# Substitutions in a nanobody against ribosomal protein uS3c

The target is the small ribosomal subunit protein uS3c of Cyanidioschyzon merolae. Its binding site combines a strand edge with neighboring helices and loops. All structures and binding effects here are computed estimates that await experimental testing.

Target sequence: MGQKTHPVGFRLGITHTHQSHWFAHQYSKILQEDHAIRQLLRDYVLKAGIARIHILRKSHQIELELHLARPGILVGRSGLGLDNLRTQLQTKWPHLTWRISLVEVSNPDANAVLLAQWLAQQLEKRIAFRRAIRQAMARAQKVGVKGIKIQVSGRLNGAEIARSEWVRHGQIPLQTLRAPINYAIANAYTTYGVIGVKVWINPKH

Starting nanobody (VHH), numbered sequentially along the chain: QLQLVESGGGLVQAGGSMRLSCAASRNIDFGGQGWHRQAPGKQRELVAKIVGDTIIFADSVKGRFTISRDNTKNTVYLQMNSLKVEDTAVYYCAARDKDDNKDYWGQGTQVTVSS

This is the structural model for those sequences.
Amino acid sequence: MGQKTHPVGFRLGITHTHQSHWFAHQYSKILQEDHAIRQLLRDYVLKAGIARIHILRKSHQIELELHLARPGILVGRSGLGLDNLRTQLQTKWPHLTWRISLVEVSNPDANAVLLAQWLAQQLEKRIAFRRAIRQAMARAQKVGVKGIKIQVSGRLNGAEIARSEWVRHGQIPLQTLRAPINYAIANAYTTYGVIGVKVWINPKH
Amino acid sequence: QLQLVESGGGLVQAGGSMRLSCAASRNIDFGGQGWHRQAPGKQRELVAKIVGDTIIFADSVKGRFTISRDNTKNTVYLQMNSLKVEDTAVYYCAARDKDDNKDYWGQGTQVTVSS
């Protein structure tokens, strides 16, 4: 559910009533299309470790900028994975041209989105939440983050009553409105319900 | 046997620019051609790569580096702008030949960014 919307919606809030209705209709179409694009990419989110999907719209062209940990999974042998992805996009939207650019995340264990996704996967595999948290903390500490906080909420280990537990290591100055704190959420869908995962990372630089 | 020849390295001041070239010994159907770098004591990391019409960048160079290819010369160029001291490394050209599915590497060229 990590969606990133085009900023067009913020500009539409100033228009007159019938102009607002027309802009709301166009905005709804754009949101539906963005959702479909993200759904097409969803199989790659966990495999390739997609941290961010930027969708830039021009006239009849869509530029996809994907930030991912393992671009080789998406690219495939000699680019065949990319060719397949481009074909799928062109087949579903034959009236558009597609530009794909990739950005490799240099330090995945210091990326809050990727760590939260990984942790949610561990919980879905029924790994005990304390063990999963320890493993996530160890991965972040090994790459030298200044601080990390992890919070899980829900029926932890299948408990009857939902609760929240958190663990923190290092410096997480949440009192200030500073850009350095990398924050993400992810959901683990278990047989006992949803477990919410929150990760805060204070990166090395 | 595919051979890759880098050129263009050297010393540059921080904030400056530098262009690297990588010429391939023959025309190949690329599975990807680009650049990696290795700073002392660190692992080799991706800098930029072209696969078909798709460009892949390391997040550390996005917006500062550009990569282009001249198919008539079998040459890939890395334009490095707004260079930082942390960009200091040996830069290696790399290519994957679709026909034999093998990775080929150049000898490397030193890029040193002084403050």

The binder's I55 and F57 (CDR2) and D59 (framework) form backbone hydrogen bonds along the target strand, at L102 and E104. Binder V51, T54 and I56 cover a hydrophobic patch of target V75, L82, I100 and L102, while CDR3 reaches target S78.

## V51I/I56L

Introduced into the binder, V51I/I56L gives a predicted affinity far below that of the starting design. V51 originally rests against target V75 and L82, and I56 against target L102. Both substitutions keep the hydrophobic character, yet the variant has no reliable pose, so contacts do not explain the loss.

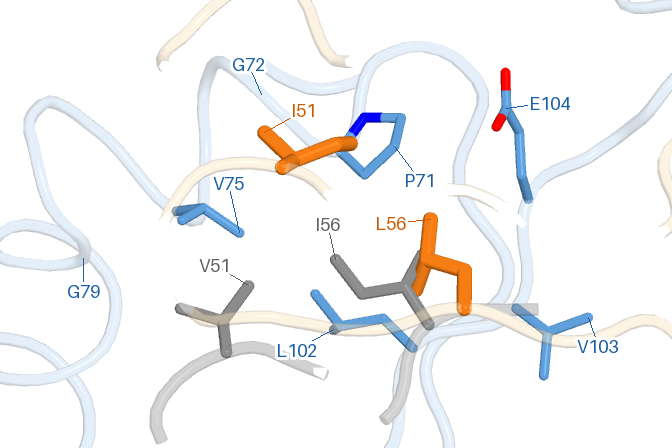
V51I/I56L near target V75 and L102, with old side chains gray, new ones orange and target residues blue. These views use one predicted model apiece and draw its polar contacts as dashes; some don't hold up in repeat predictions, and the text doesn't count them.

## G31N/R96G

Carrying G31N/R96G, the modelled complex appears far less stable than the starting one. G31 (CDR1) and R96 (CDR3) only graze target S78, and their replacements cannot be placed with confidence. Removing one glycine and adding another may change the shapes these loops prefer.

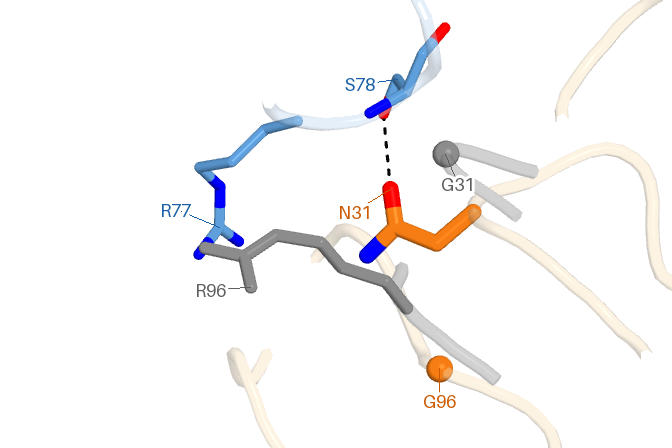
G31N/R96G with target R77 and S78.

## G31S/T54D/F57P/R96H

Introducing G31S/T54D/F57P/R96H is expected to lower binding sharply, and no dependable pose emerges. Proline lacks the amide hydrogen that F57 can offer in pairing with the target strand, while aspartate brings charge to where T54 meets hydrophobic side chains. Either could matter, as could the substitutions near target S78.

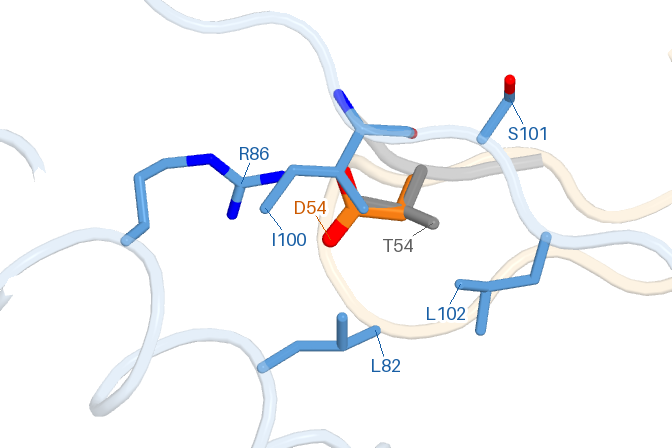
T54D overlaid on the earlier pose, near target L82, R86 and I100.

## I56F

In silico, I56F should greatly lower affinity for the target. I56 lies against target L102, whereas the variant's placement is uncertain. Since both side chains are hydrophobic, the size or shape of the ring is the likely obstacle.

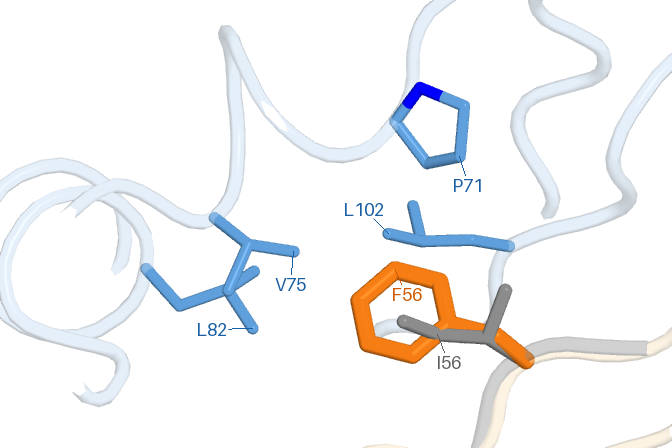
I56F overlaid on the earlier pose, near target P71 and L102.

## T54D/N101D

With T54D/N101D introduced, predicted affinity falls steeply and the binding mode becomes unclear. T54 touches target L82, I100 and L102 and hydrogen-bonds to target R86 and the I100 backbone; N101 (CDR3) hydrogen-bonds to target S78. Aspartate at 54 might attract the arginine, but burying its charge probably costs more. N101D may also contribute.

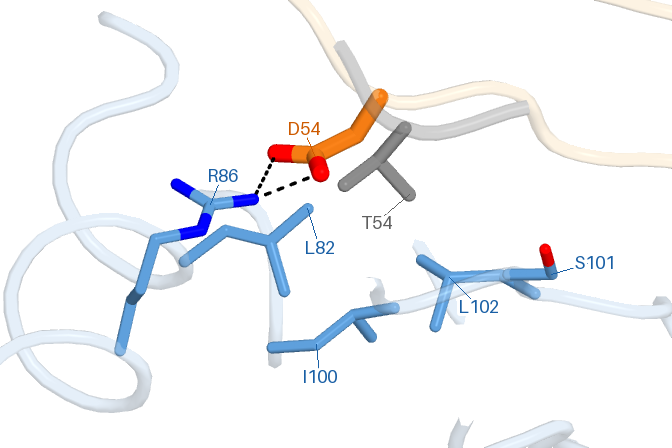
T54D with target L82, R86, I100 and L102.

## T54G/I56T/R96S/K98T

T54G/I56T/R96S/K98T severely compromises computed affinity, leaving no trustworthy pose. Glycine removes the side chain at 54, threonine makes position 56 smaller and more polar, and CDR3 loses two long side chains near target S78. Reduced packing is a plausible cause.

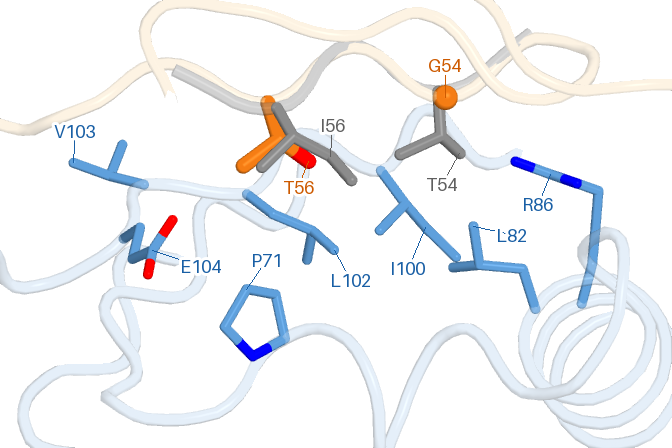
T54G/I56T overlaid on the earlier pose, near target L82 and L102.

## V51I/F57V

Carrying V51I/F57V, the modelled complex appears much less stable than the starting one, and its geometry is unresolved. V51I adds bulk beside target V75 and L82. F57 binds the target strand through backbone atoms that valine also has, so the original contacts offer no clear explanation.

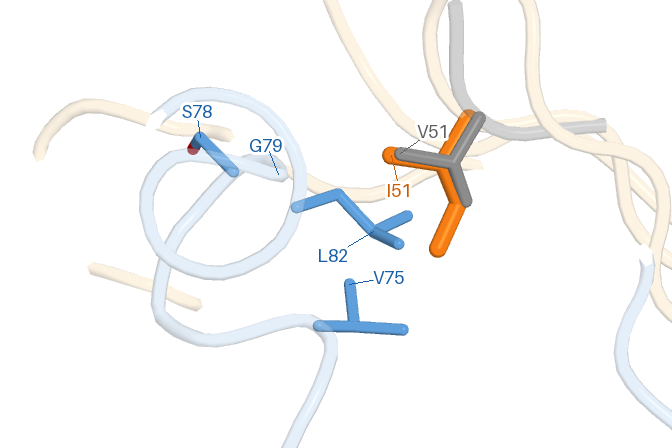
V51I overlaid on the earlier pose, near target V75 and L82.

## G31R/D53L/I56F/R96E

Introducing G31R/D53L/I56F/R96E is predicted to weaken binding greatly, with no well-defined interface. G31, D53 (CDR2) and R96 make only glancing target contacts in the starting design. I56F, already unfavorable alone beside target L102, could suffice to explain the loss, although the other substitutions each alter charge.

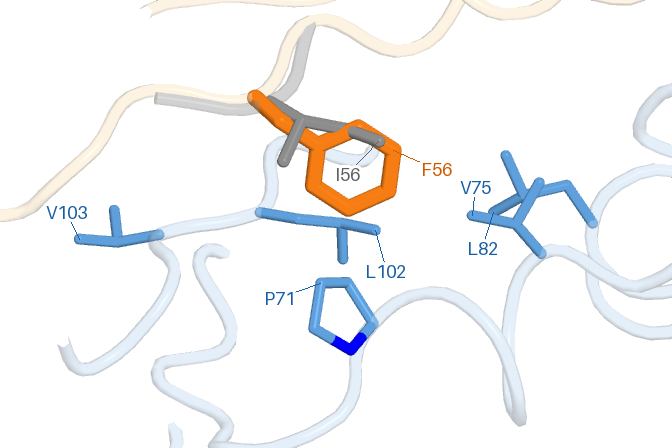
I56F overlaid on the earlier pose, near target V75 and L102.

## I56L/F57K

In silico, I56L/F57K should raise affinity for the target. L56 keeps the contact with target L102 and also reaches P71, while K57 retains the backbone bonds to target L102 and E104. Binder D59 loses its packing against E104.

Leucine may fit the patch better, and lysine may suit the acidic E104 nearby, although no salt bridge appears. I56L fares poorly alongside V51I, so it cannot take the credit alone. This variant becomes the best design so far.

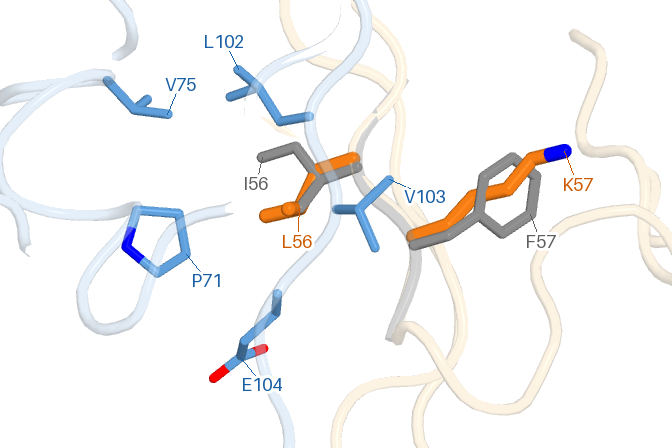
I56L/F57K with target P71, L102 and E104.

## D53N/T54N/L56F/K98V

With D53N/T54N/L56F/K98V introduced, predicted affinity falls far below the best design so far. The new contacts are uncertain, but asparagine may cover target L82, I100 and L102 less well than T54, and the previously unfavorable ring returns at 56. Binder D53 and K98 have little contact to lose.

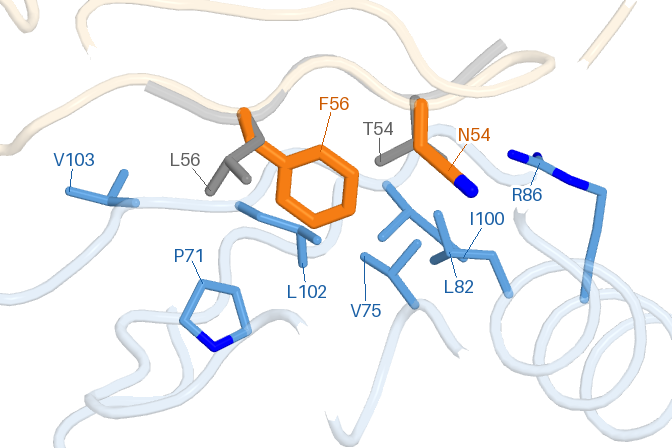
T54N/L56F overlaid on the earlier pose, near target P71, R86 and L102.

## T54S/I55V

Introduced into the binder, T54S/I55V gives a much poorer computed affinity and no reliable pose. Serine keeps a hydroxyl that could bond to target R86 but lacks threonine's methyl group, which probably helps fill the hydrophobic patch. Valine could preserve the backbone bond from I55 to target L102, though its effect is not isolated.

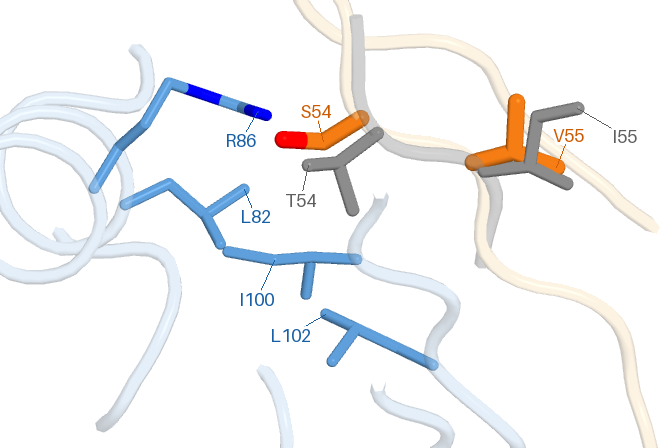
T54S/I55V overlaid on the earlier pose, near target R86 and L102.

## N101L

Carrying N101L, the modelled complex appears far less stable than the best design so far. Leucine cannot reproduce the side-chain hydrogen bonding of N101, which bonds to target S78. That may matter in this sequence background, but the variant's contacts are too uncertain to tell.

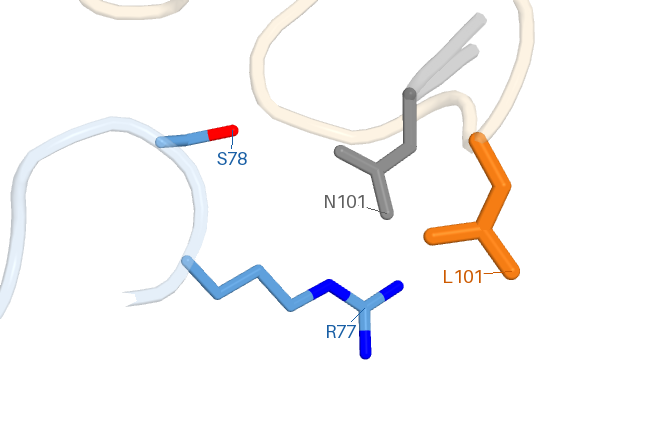
N101L overlaid on the earlier pose, near target R77 and S78.

## D99R

Introducing D99R is expected to strengthen binding. This CDR3 position has no persistent target contact before or after, although binder D59 regains its packing against target E104. The benefit may be indirect, through loop conformation or charge. D99R is carried forward with I56L/F57K.

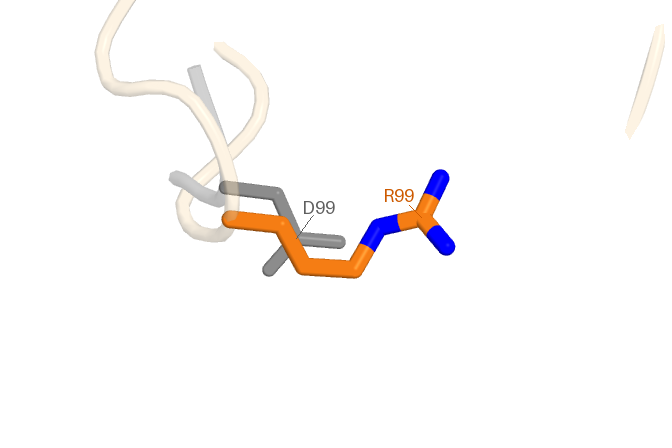
D99R, with no target residue close enough to be drawn.

## D53R/T54S

In silico, D53R/T54S should lower affinity substantially, and the binder has no convincing placement. D53 sits at the margin of target R86 and I100, so arginine there could be repelled by R86. T54S again removes a methyl group from the hydrophobic patch.

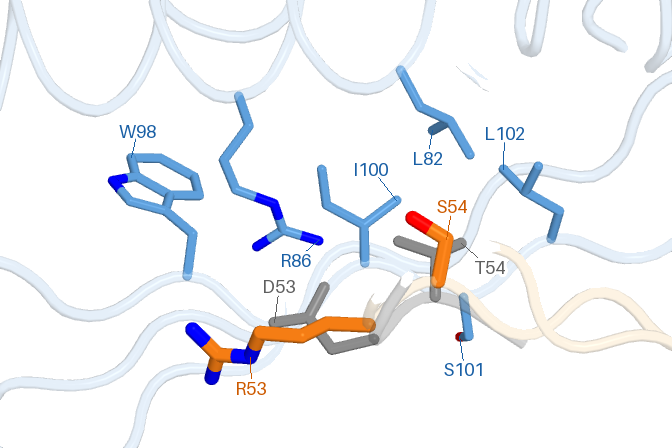
D53R/T54S overlaid on the earlier pose, near target R86 and I100.

## I55A/L56F

With I55A/L56F introduced, predicted affinity drops sharply and the pose is indeterminate. Alanine favors strands less than isoleucine and may loosen the backbone pairing with target L102. Phenylalanine replaces the leucine against target P71 and L102, and may again fit poorly.

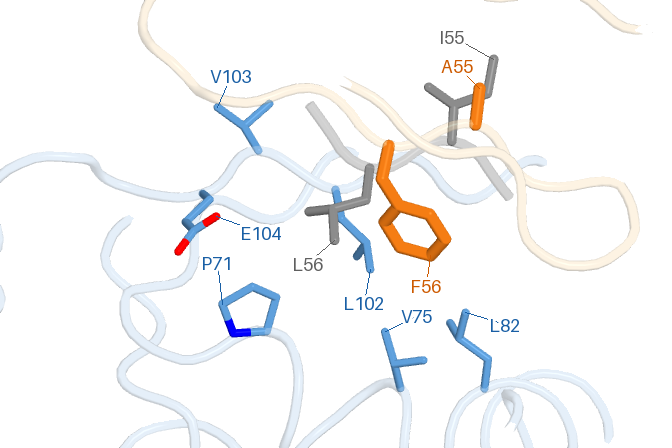
I55A/L56F overlaid on the earlier pose, near target P71 and L102.

## A58D

A58D severely compromises the binder's predicted affinity. A58 (CDR2) lightly brushes target V103 and E104. No dependable pose shows where the aspartate settles, but repulsion from E104 is a reasonable inference.

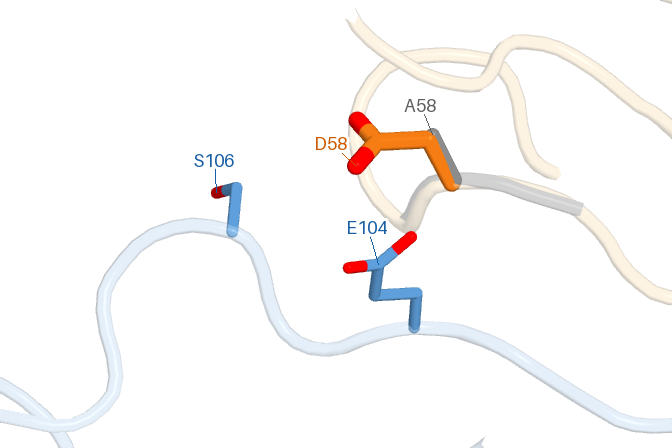
A58D overlaid on the earlier pose, near target E104 and S106.

## G31Y/V51I/A58H/N101L

Carrying G31Y/V51I/A58H/N101L, the modelled complex appears more stable than the best design so far. Y31 lies against target S78 and G79, and H58 against target E104 and S106, where the smaller residues made only marginal contact. I51 still meets target V75 and L82. L101 rests on target S78, giving up asparagine's hydrogen bond there and its contact with target R77, whose backbone now bonds to binder R96.

The added packing may explain the gain, but no substitution can be credited separately. V51I and N101L both appear in earlier, poorer variants, suggesting that their effects depend on context. All four are retained.

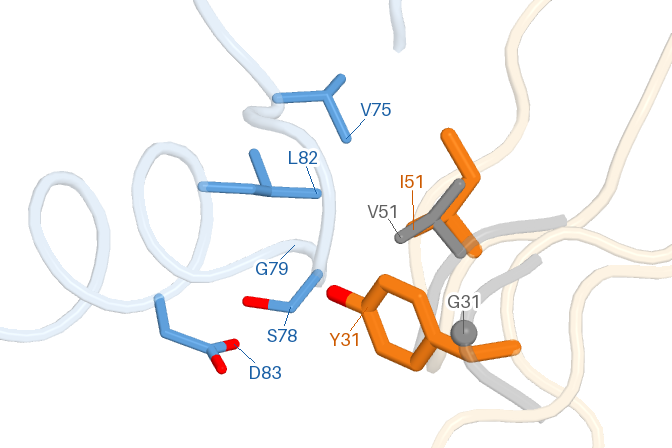
G31Y/V51I with target V75, S78, G79 and L82.

## H58F

Introducing H58F is expected to lower binding greatly, and the resulting interface is uncertain. H58 contacts the polar target residues E104 and S106. Phenylalanine keeps a ring but lacks histidine's nitrogens, suggesting that bulk alone does not suit this surface.

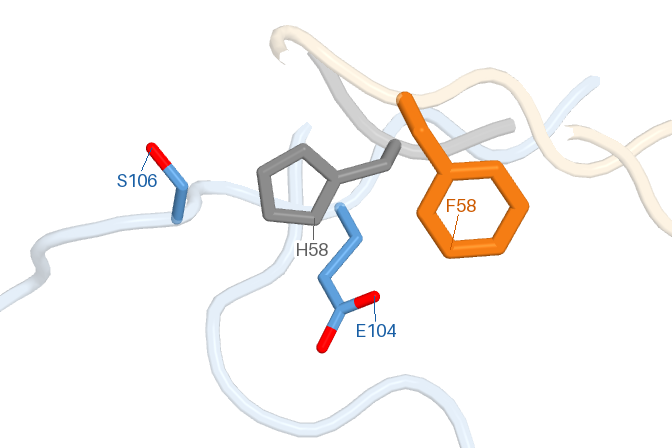
H58F with target E104 and S106.

## G31Y/V51I/I56L/F57K/A58H/D99R/N101L

The best design overall combines these seven substitutions. It has a confidently modelled interface and is predicted to bind far better than the starting nanobody.

Final sequence: QLQLVESGGGLVQAGGSMRLSCAASRNIDFYGQGWHRQAPGKQRELVAKIIGDTILKHDSVKGRFTISRDNTKNTVYLQMNSLKVEDTAVYYCAARDKRDLKDYWGQGTQVTVSS

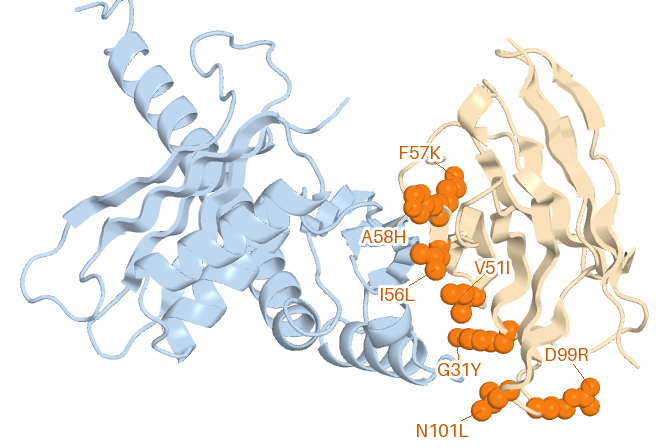
The final complex, with the target pale blue, the binder pale orange and substituted side chains as orange spheres.

The predictions favor a binder that pairs its backbone at 55, 57 and 59 with target L102 and E104. The framework supports this pairing: D59 hydrogen-bonds to target S106, and K62 forms a salt bridge with target E65. Over the hydrophobic patch, they favor aliphatic side chains at 51 and 56, and threonine at 54, which offers both packing and hydrogen bonding. In the combinations tested, they also favor lysine at 57, histidine at 58, arginine at 99, and Y31 with L101 against the target's S78 loop.

They disfavor phenylalanine at 56, aspartate or phenylalanine at 58, and N101L without its accompanying substitutions. Replacing T54 or placing proline in the paired strand also looks best avoided, although those changes appear only in combination with others.